User: The target is the type III secretion chaperone SycE, from unclassified Chlamydiota.

Target sequence: MTDRFQELLNELGPVFNLPLHLDKNNACAIQIDKHTIQLQLDTSQENLFLFTKLTEIPPGKFRENVLQEALIANSSPDPRPGIFAYLAASNHLVLFQRYPLSILNGERLGHLFGAFLELGNAWRKAIESGRPKPLPR

Starting minibinder: DREREVELIIQQFLGQADLLEFLLDNSDMDRERLKRIAEDFFSQLFESLHFRELVRGNPEARKLLDRVERMIKSILRRLSQ

Backbone model:
């Protein structure tokens, strides 16, 4: 199963023009722009986690609004490239997702990773611009 | 590695509980909507209960799970009022 995850990374690597390798903890961190996205294989080696801290949230009513909108987004019936969380100890909005390895190949992982990153970027940029969520598309 | 996976999964649920607790404390969000979201979250948590077995023999992960369970109980109690 670790070999299968490394095969997926080998297929994904050309997308970033970098060789991607598992570290000793069955994880791979990818730095793109302001995000470090961790790809982590679970202990069963059946699921892949994606995880990233997006940004600290300015305090006050704005933070309340951001977190309310994030919770609403988590409840959407639409396809969800990621799920929001909040780390209160560090005041970070976080995005994560989980996929069964059985549904993945390099092309599909590349698509899912891109959608995950696009969602994270949209929310980070919105918050940096003083908006509690991205503008509608 | 088992300990890291358990830690990541538990922190994921801790992060969701933190989000709900923050909104319960600080938001004028509709209480019925918040209750439904909280119930959906905790139902998913309990249906995926393999992670009680995953924390066996890992005291640090067990402490995090206990914290998550206490937060869940507190949230549900407040939403029932």
């Amino acid at each position: 199963m670790t070999d299968r995850f490394q095969e997926l990374l080998n297929e994904l690597g050309p997308v970033f023009n970098l060789p991607l390798h598992l570290d000793k903890n069955n994880a791979c961190a990818i730095q793109i722009d302001k995000h470090t996205i961790q790809l982590q294989l679970d202990t069963s080696q059946e699921n892949l986690f994606l995880f990233t801290k997006l940004t600290e949230i300015p305090p006050g009513k704005f933070r309340e609004n951001v977190l309310q909108e994030a919770l609403i987004a988590n409840s959407s019936p639409d396809p969800r490239p990621g799920i929001f969380a909040y780390l209160a100890a560090s005041n970070h909005l976080v995005l994560f997702q989980r996929y069964p390895l059985s549904i993945l190949n390099g092309e599909r992982l590349g698509h899912l990773f891109g959608a995950f990153l696009e969602l994270g970027n949209a929310w980070r940029k919105a918050i940096e611009s003083g908006r509690p969520k991205p503008l509608p598309r | 590695d088992r300990e890291r996976e358990v830690e990541l999964i538990i922190q994921q649920f801790l992060g969701q509980a933190d989000l709900l607790e923050f909104l319960l404390d600080n938001s004028d969000m509709d209480r019925e909507r918040l209750k439904r979201i909280a119930e959906d979250f905790f139902s998913q948590l309990f249906e995926s209960l393999h992670f009680r077995e995953l924390v066996r023999g890992n005291p640090e992960a067990r402490k995090l799970l206990d914290r998550v369970e206490r937060m869940i109980k507190s949230i549900l109690r407040r939403l029932s009022q």

Every structure and outcome here is a computed prediction, with no experiment behind it.

What do R2T, R4H, E5Q and L34N do together?

Model: This candidate scores below the start. Three mutations remove charges from the binder's opening loop, and L34N makes a hydrophobic position in helix 2 polar. Neither design is placed reliably on the target, so contacts cannot explain the drop.

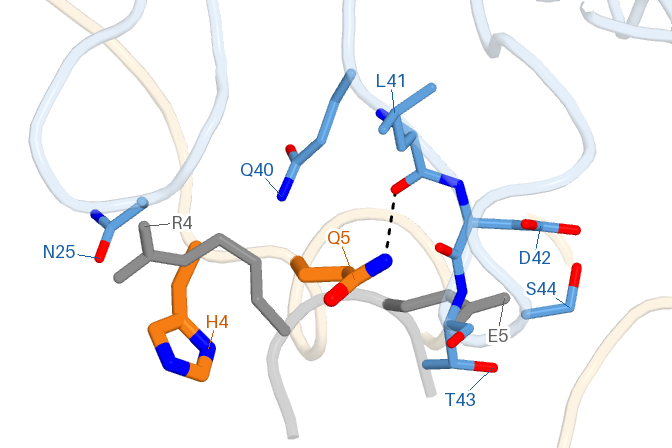
E5Q and R4H near the target's Gln40, Asp42 and Thr43, with old side chains gray, new ones orange and target residues blue. Each close-up shows one of several predicted models, with close polar atoms joined by dashes; the text goes by what most predictions agree on, which may be fewer bonds.

User: What about E5D in that loop, with Q12V, G15S and F22M in helix 1?

Model: The set ranks worse than the start. The binding mode remains uncertain, and no single mutation can be blamed.

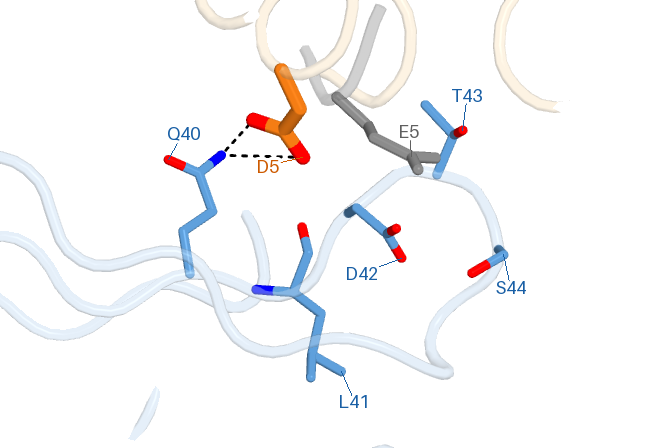
E5D near the target's Gln40, Asp42 and Thr43.

User: And F22L alone?

Model: It is predicted to be harmful. Leucine keeps the position hydrophobic while giving up the aromatic ring, but there is no dependable pose to show why that matters.

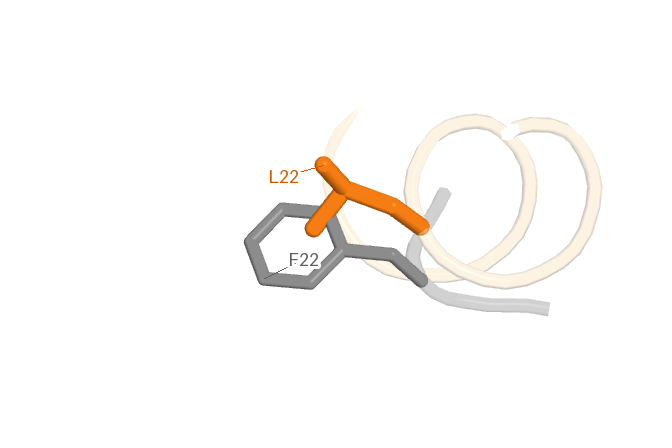
F22L, with the old binder overlaid on the new pose and no target residue close enough to draw.

User: How does L23Y, next door, fare?

Model: It is predicted to bind worse. Tyrosine adds bulk and a hydroxyl to helix 1, and the binder's placement stays unresolved.

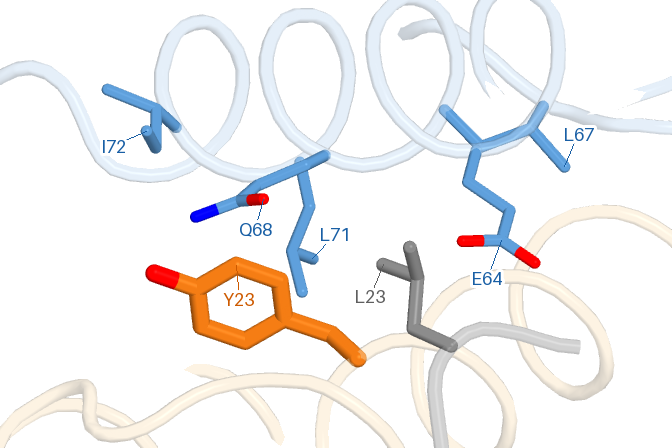
L23Y beside the target's Leu67, Gln68 and Leu71.

User: What happens with G15E?

Model: The candidate scores below the start. It puts an acidic side chain where helix 1 had none, again without trustworthy contacts to interpret.

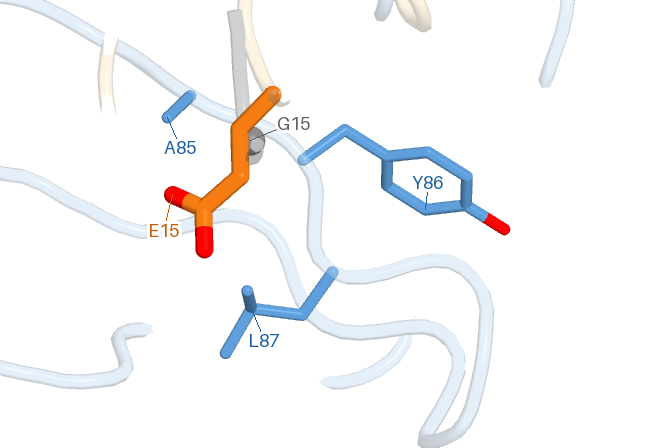
G15E beside the target's Ala85, Tyr86 and Leu87.

User: And D18Q, a turn further along?

Model: The modelled interaction gets far stronger, making this the current lead. The binder now has a well-defined pose, in which Gln18 rests against the target's Ala88 and hydrogen bonds to its backbone. Glutamine is neutral and longer than aspartate, so it plausibly reaches that backbone more easily.

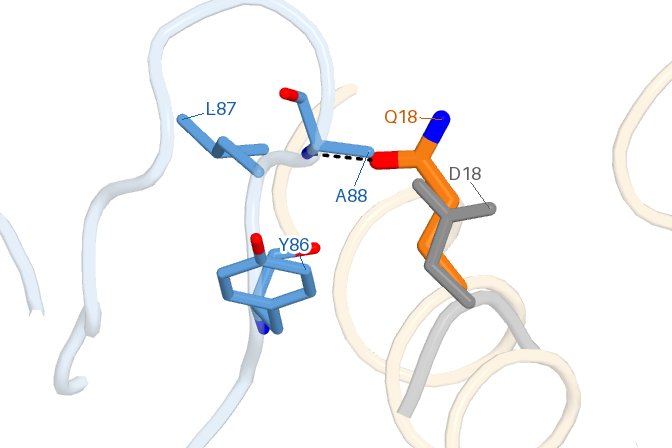
D18Q beside the target's Tyr86, Leu87 and Ala88.

User: What does E3R do on top of that?

Model: It ranks worse than the current lead. Neither side chain at this loop position keeps hold of the target. The binder's Asp1 gains a backbone hydrogen bond to the target's Asn25, and the binder's Gln16 meets the target's Ile83, but these additions don't explain a loss.

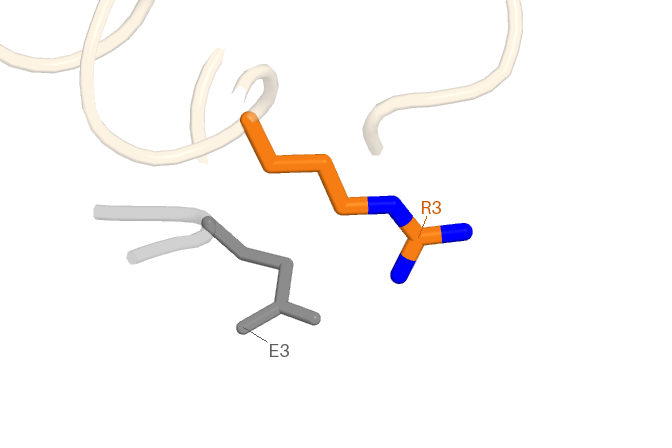
E3R, with the old binder overlaid on the new pose and no target residue in range.

User: How about E60R, in helix 4?

Model: That is predicted to be very harmful. Neither residue makes lasting contact with the target, so the interface offers no explanation. The charge reversal may disturb the binder itself.

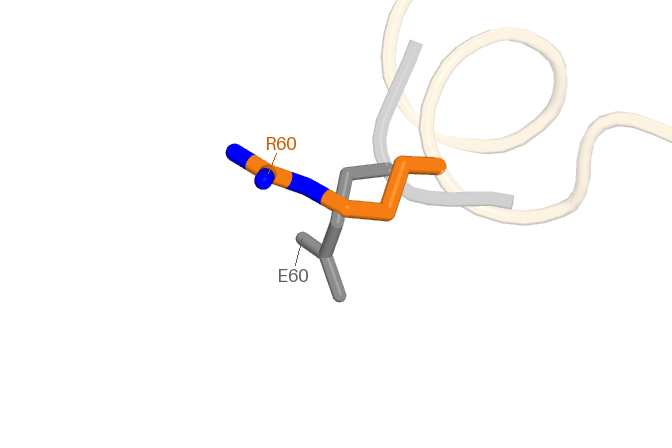
E60R, with no target residue near enough to show.

User: What if Q18W and L19A come with H50D in a loop and L54F in helix 3?

Model: The candidate scores far below the current lead, and its pose becomes uncertain. In the lead, Gln18 bonds to the target's Ala88, Leu19 nestles against the target's Leu67, Leu71 and Tyr86, His50 grazes the target's Asp42, and Leu54 touches the target's Thr43. Losing the glutamine amide and shrinking Leu19 are likely costs, though neither is isolated.

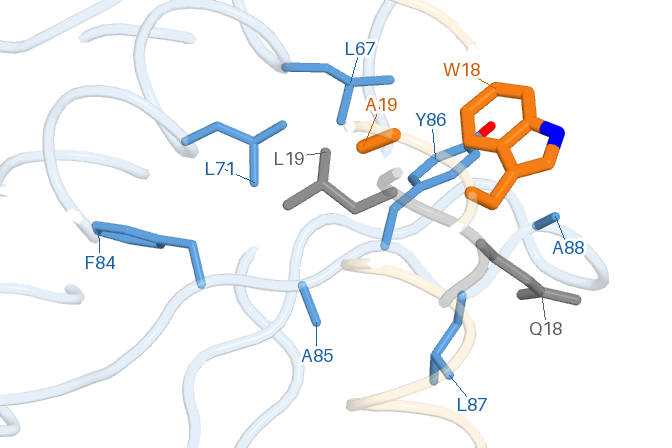
L19A and Q18W near the target's Leu67, Leu71, Tyr86 and Ala88.

User: What does F22Y do?

Model: It is predicted to bind better and becomes the current lead, retaining D18Q. Like phenylalanine, Tyr22 lies against the target's Arg63, Glu64 and Leu67. A hydroxyl may suit this partly charged patch, although no new hydrogen bond appears. Elsewhere, the binder's Leu8 and Gln16 pick up the target's Phe49 and Ile83, respectively.

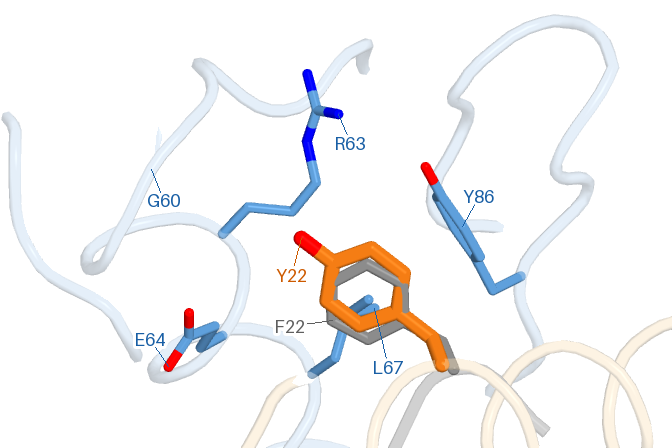
F22Y beside the target's Arg63, Glu64 and Leu67.

User: And D1S, at the N-terminus?

Model: The modelled interaction gets much weaker. Asp1 has no persistent partner, and Ser1 only brushes the target's Asn25. The binder's Ile9 and Gln12 gain contact with the target's Asp42 and Phe51, respectively, while its Leu8 leaves the target's Phe49. This suggests a shift of helix 1, but hardly accounts for so large a drop.

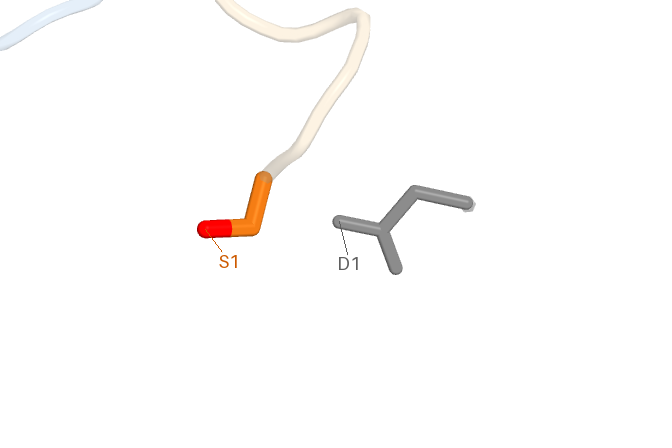
D1S, with the old binder overlaid on the new pose and no target residue in range.

User: How does Q12N, in helix 1, compare?

Model: It ranks far worse than the current lead. The shorter Asn12 still touches the target's Phe96, and the binder's Glu5 gains a hydrogen bond to the target's Thr43. However, the binder's Leu8 loses the target's Phe49. Glutamine's extra reach and greater helix preference may help seat this stretch.

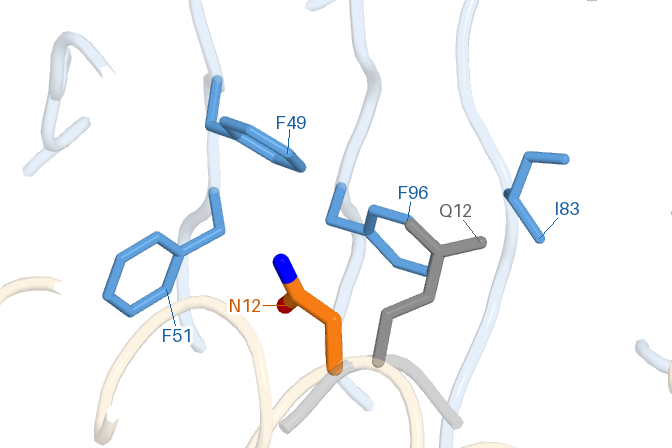
Q12N near the target's Phe49, Phe51 and Phe96.

User: What about G15Y, L20I and Y22F in helix 1, plus F51I in helix 3?

Model: Together they are predicted to be helpful, and all four enter the current lead. Tyr15 keeps glycine's backbone-to-backbone hydrogen bond with the target's Tyr86, and adds a ring against the target's Phe51, Tyr86, Leu87, Val94 and Phe96. Covering that hydrophobic strand surface is an appealing explanation, but the mutation is not tested alone.

Ile20 touches the target's Leu71, as leucine did. The restored Phe22 keeps its neighbours and adds the target's Tyr86. The binder's own Phe51 skimmed the target's Arg98, whereas Ile51 has no regular partner. Meanwhile, the binder's Asp28 gains a salt bridge to the target's Lys61, and its Gln16 loses the target's Ile83.

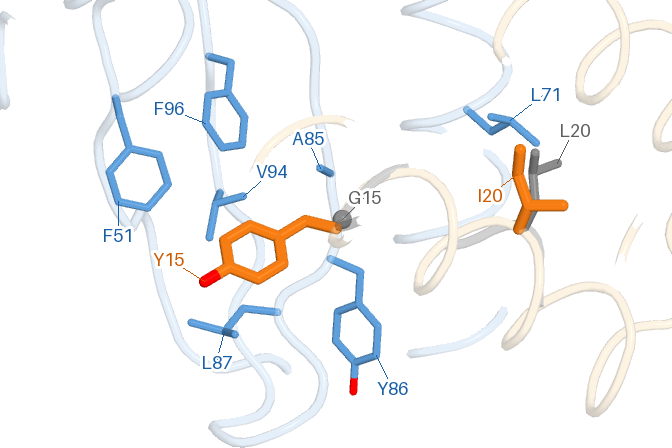
G15Y and L20I near the target's Phe51, Leu71, Tyr86, Val94 and Phe96.

User: What does L19K do in helix 1?

Model: It is predicted to bind far worse, and the binder can no longer be placed reliably. Leu19 sits against the target's Leu67, Leu71 and Tyr86, where lysine would probably have to bury its charge. The earlier set containing L19A also fits a need for hydrophobic bulk here.

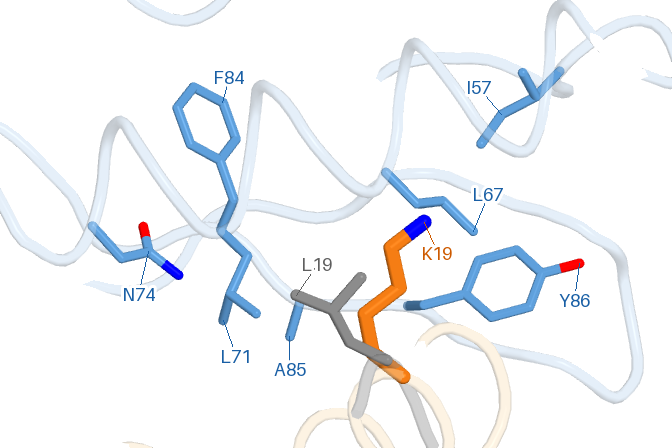
L19K overlaid on the earlier pose, near the target's Leu67, Leu71 and Tyr86.

User: And R4A in the opening loop, with I9V, Q12L and Q18E?

Model: This candidate scores below the current lead. Arg4 forms a salt bridge with the target's Asp23 and a backbone hydrogen bond to its Gln40, while Ala4 merely touches its Asn25. Val9 keeps the target's Phe49, Glu18 keeps the bond to the target's Ala88, and Leu12 extends from the target's Phe96 to its Phe49 and Phe51.

The binder's Gln16 gains the target's Ala85 and Phe96, and its Leu49 gains the target's Arg98, but its Tyr15 loses Phe96. The lost polar bonds may outweigh the added packing, though the four effects cannot be separated.

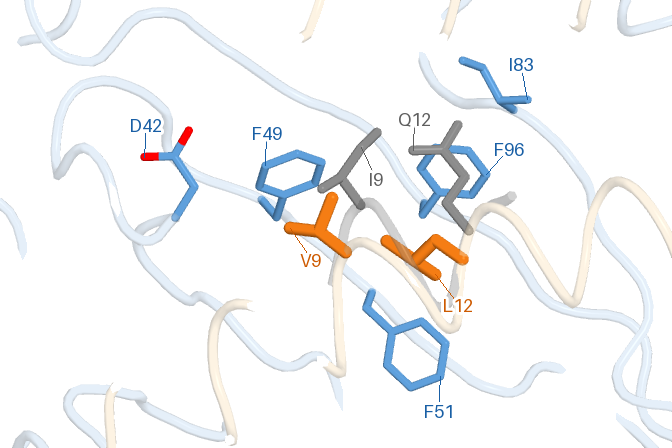
Q12L and I9V near the target's Phe49, Phe51 and Phe96.

User: What about L8F, Q12Y, Y15I and L23D, all in helix 1?

Model: The modelled interaction becomes far weaker, with no clear pose left. In the current lead, Leu8 meets the target's Gln40 and Phe49, Gln12 its Phe96, Tyr15 its hydrophobic strands, and Leu23 its Leu67, Gln68 and Leu71. Larger rings could crowd positions 8 and 12, Ile15 offers less surface, and Asp23 brings charge to a mostly nonpolar patch. Any of these could contribute.

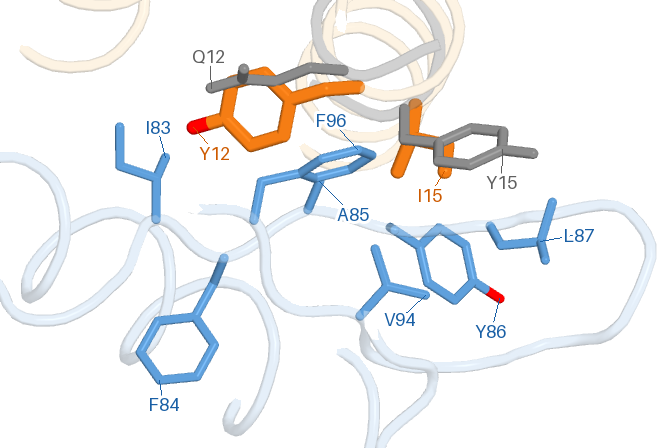
Y15I and Q12Y overlaid on the earlier pose, near the target's Tyr86, Val94 and Phe96.

User: Which design is best overall?

Model: The one carrying G15Y, D18Q, L20I and F51I, which is predicted to bind far better than the start.

Final sequence: DREREVELIIQQFLYQAQLIEFLLDNSDMDRERLKRIAEDFFSQLFESLHIRELVRGNPEARKLLDRVERMIKSILRRLSQ

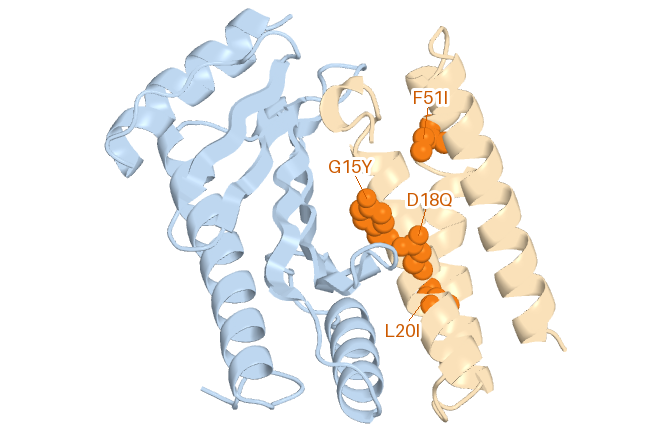
The final complex, with the target pale blue, the binder pale orange and side chains that differ from the start as orange spheres.

User: What does this target want from a binder?

Model: The predictions favor a first helix that spans the target's strands and neighbouring helix. Gln18, bonding to the backbone of the target's Ala88, gives the largest isolated gain. Facing the strands, the best design has hydrophobic Leu8 and Ile9, glutamine at 12, and aromatic Tyr15, whose support comes from a combined change. Facing the target's helix around Leu67 and Leu71, it has hydrophobic Leu19, Ile20 and Leu23, with a phenylalanine or tyrosine ring suiting position 22.

Around this core, the binder's Met29, Arg33 and Ile37 extend contact along the target's helix, and its Glu7 and Leu54 meet the target's loop at Thr43. The binder's Arg4 and Asp28 form salt bridges with the target's Asp23 and Lys61, respectively.

The predictions disfavor lysine at binder position 19, aspartate at 18 and asparagine at 12. They also warn against assuming that charges outside the interface are expendable, since D1S, E3R and E60R each weaken predicted binding.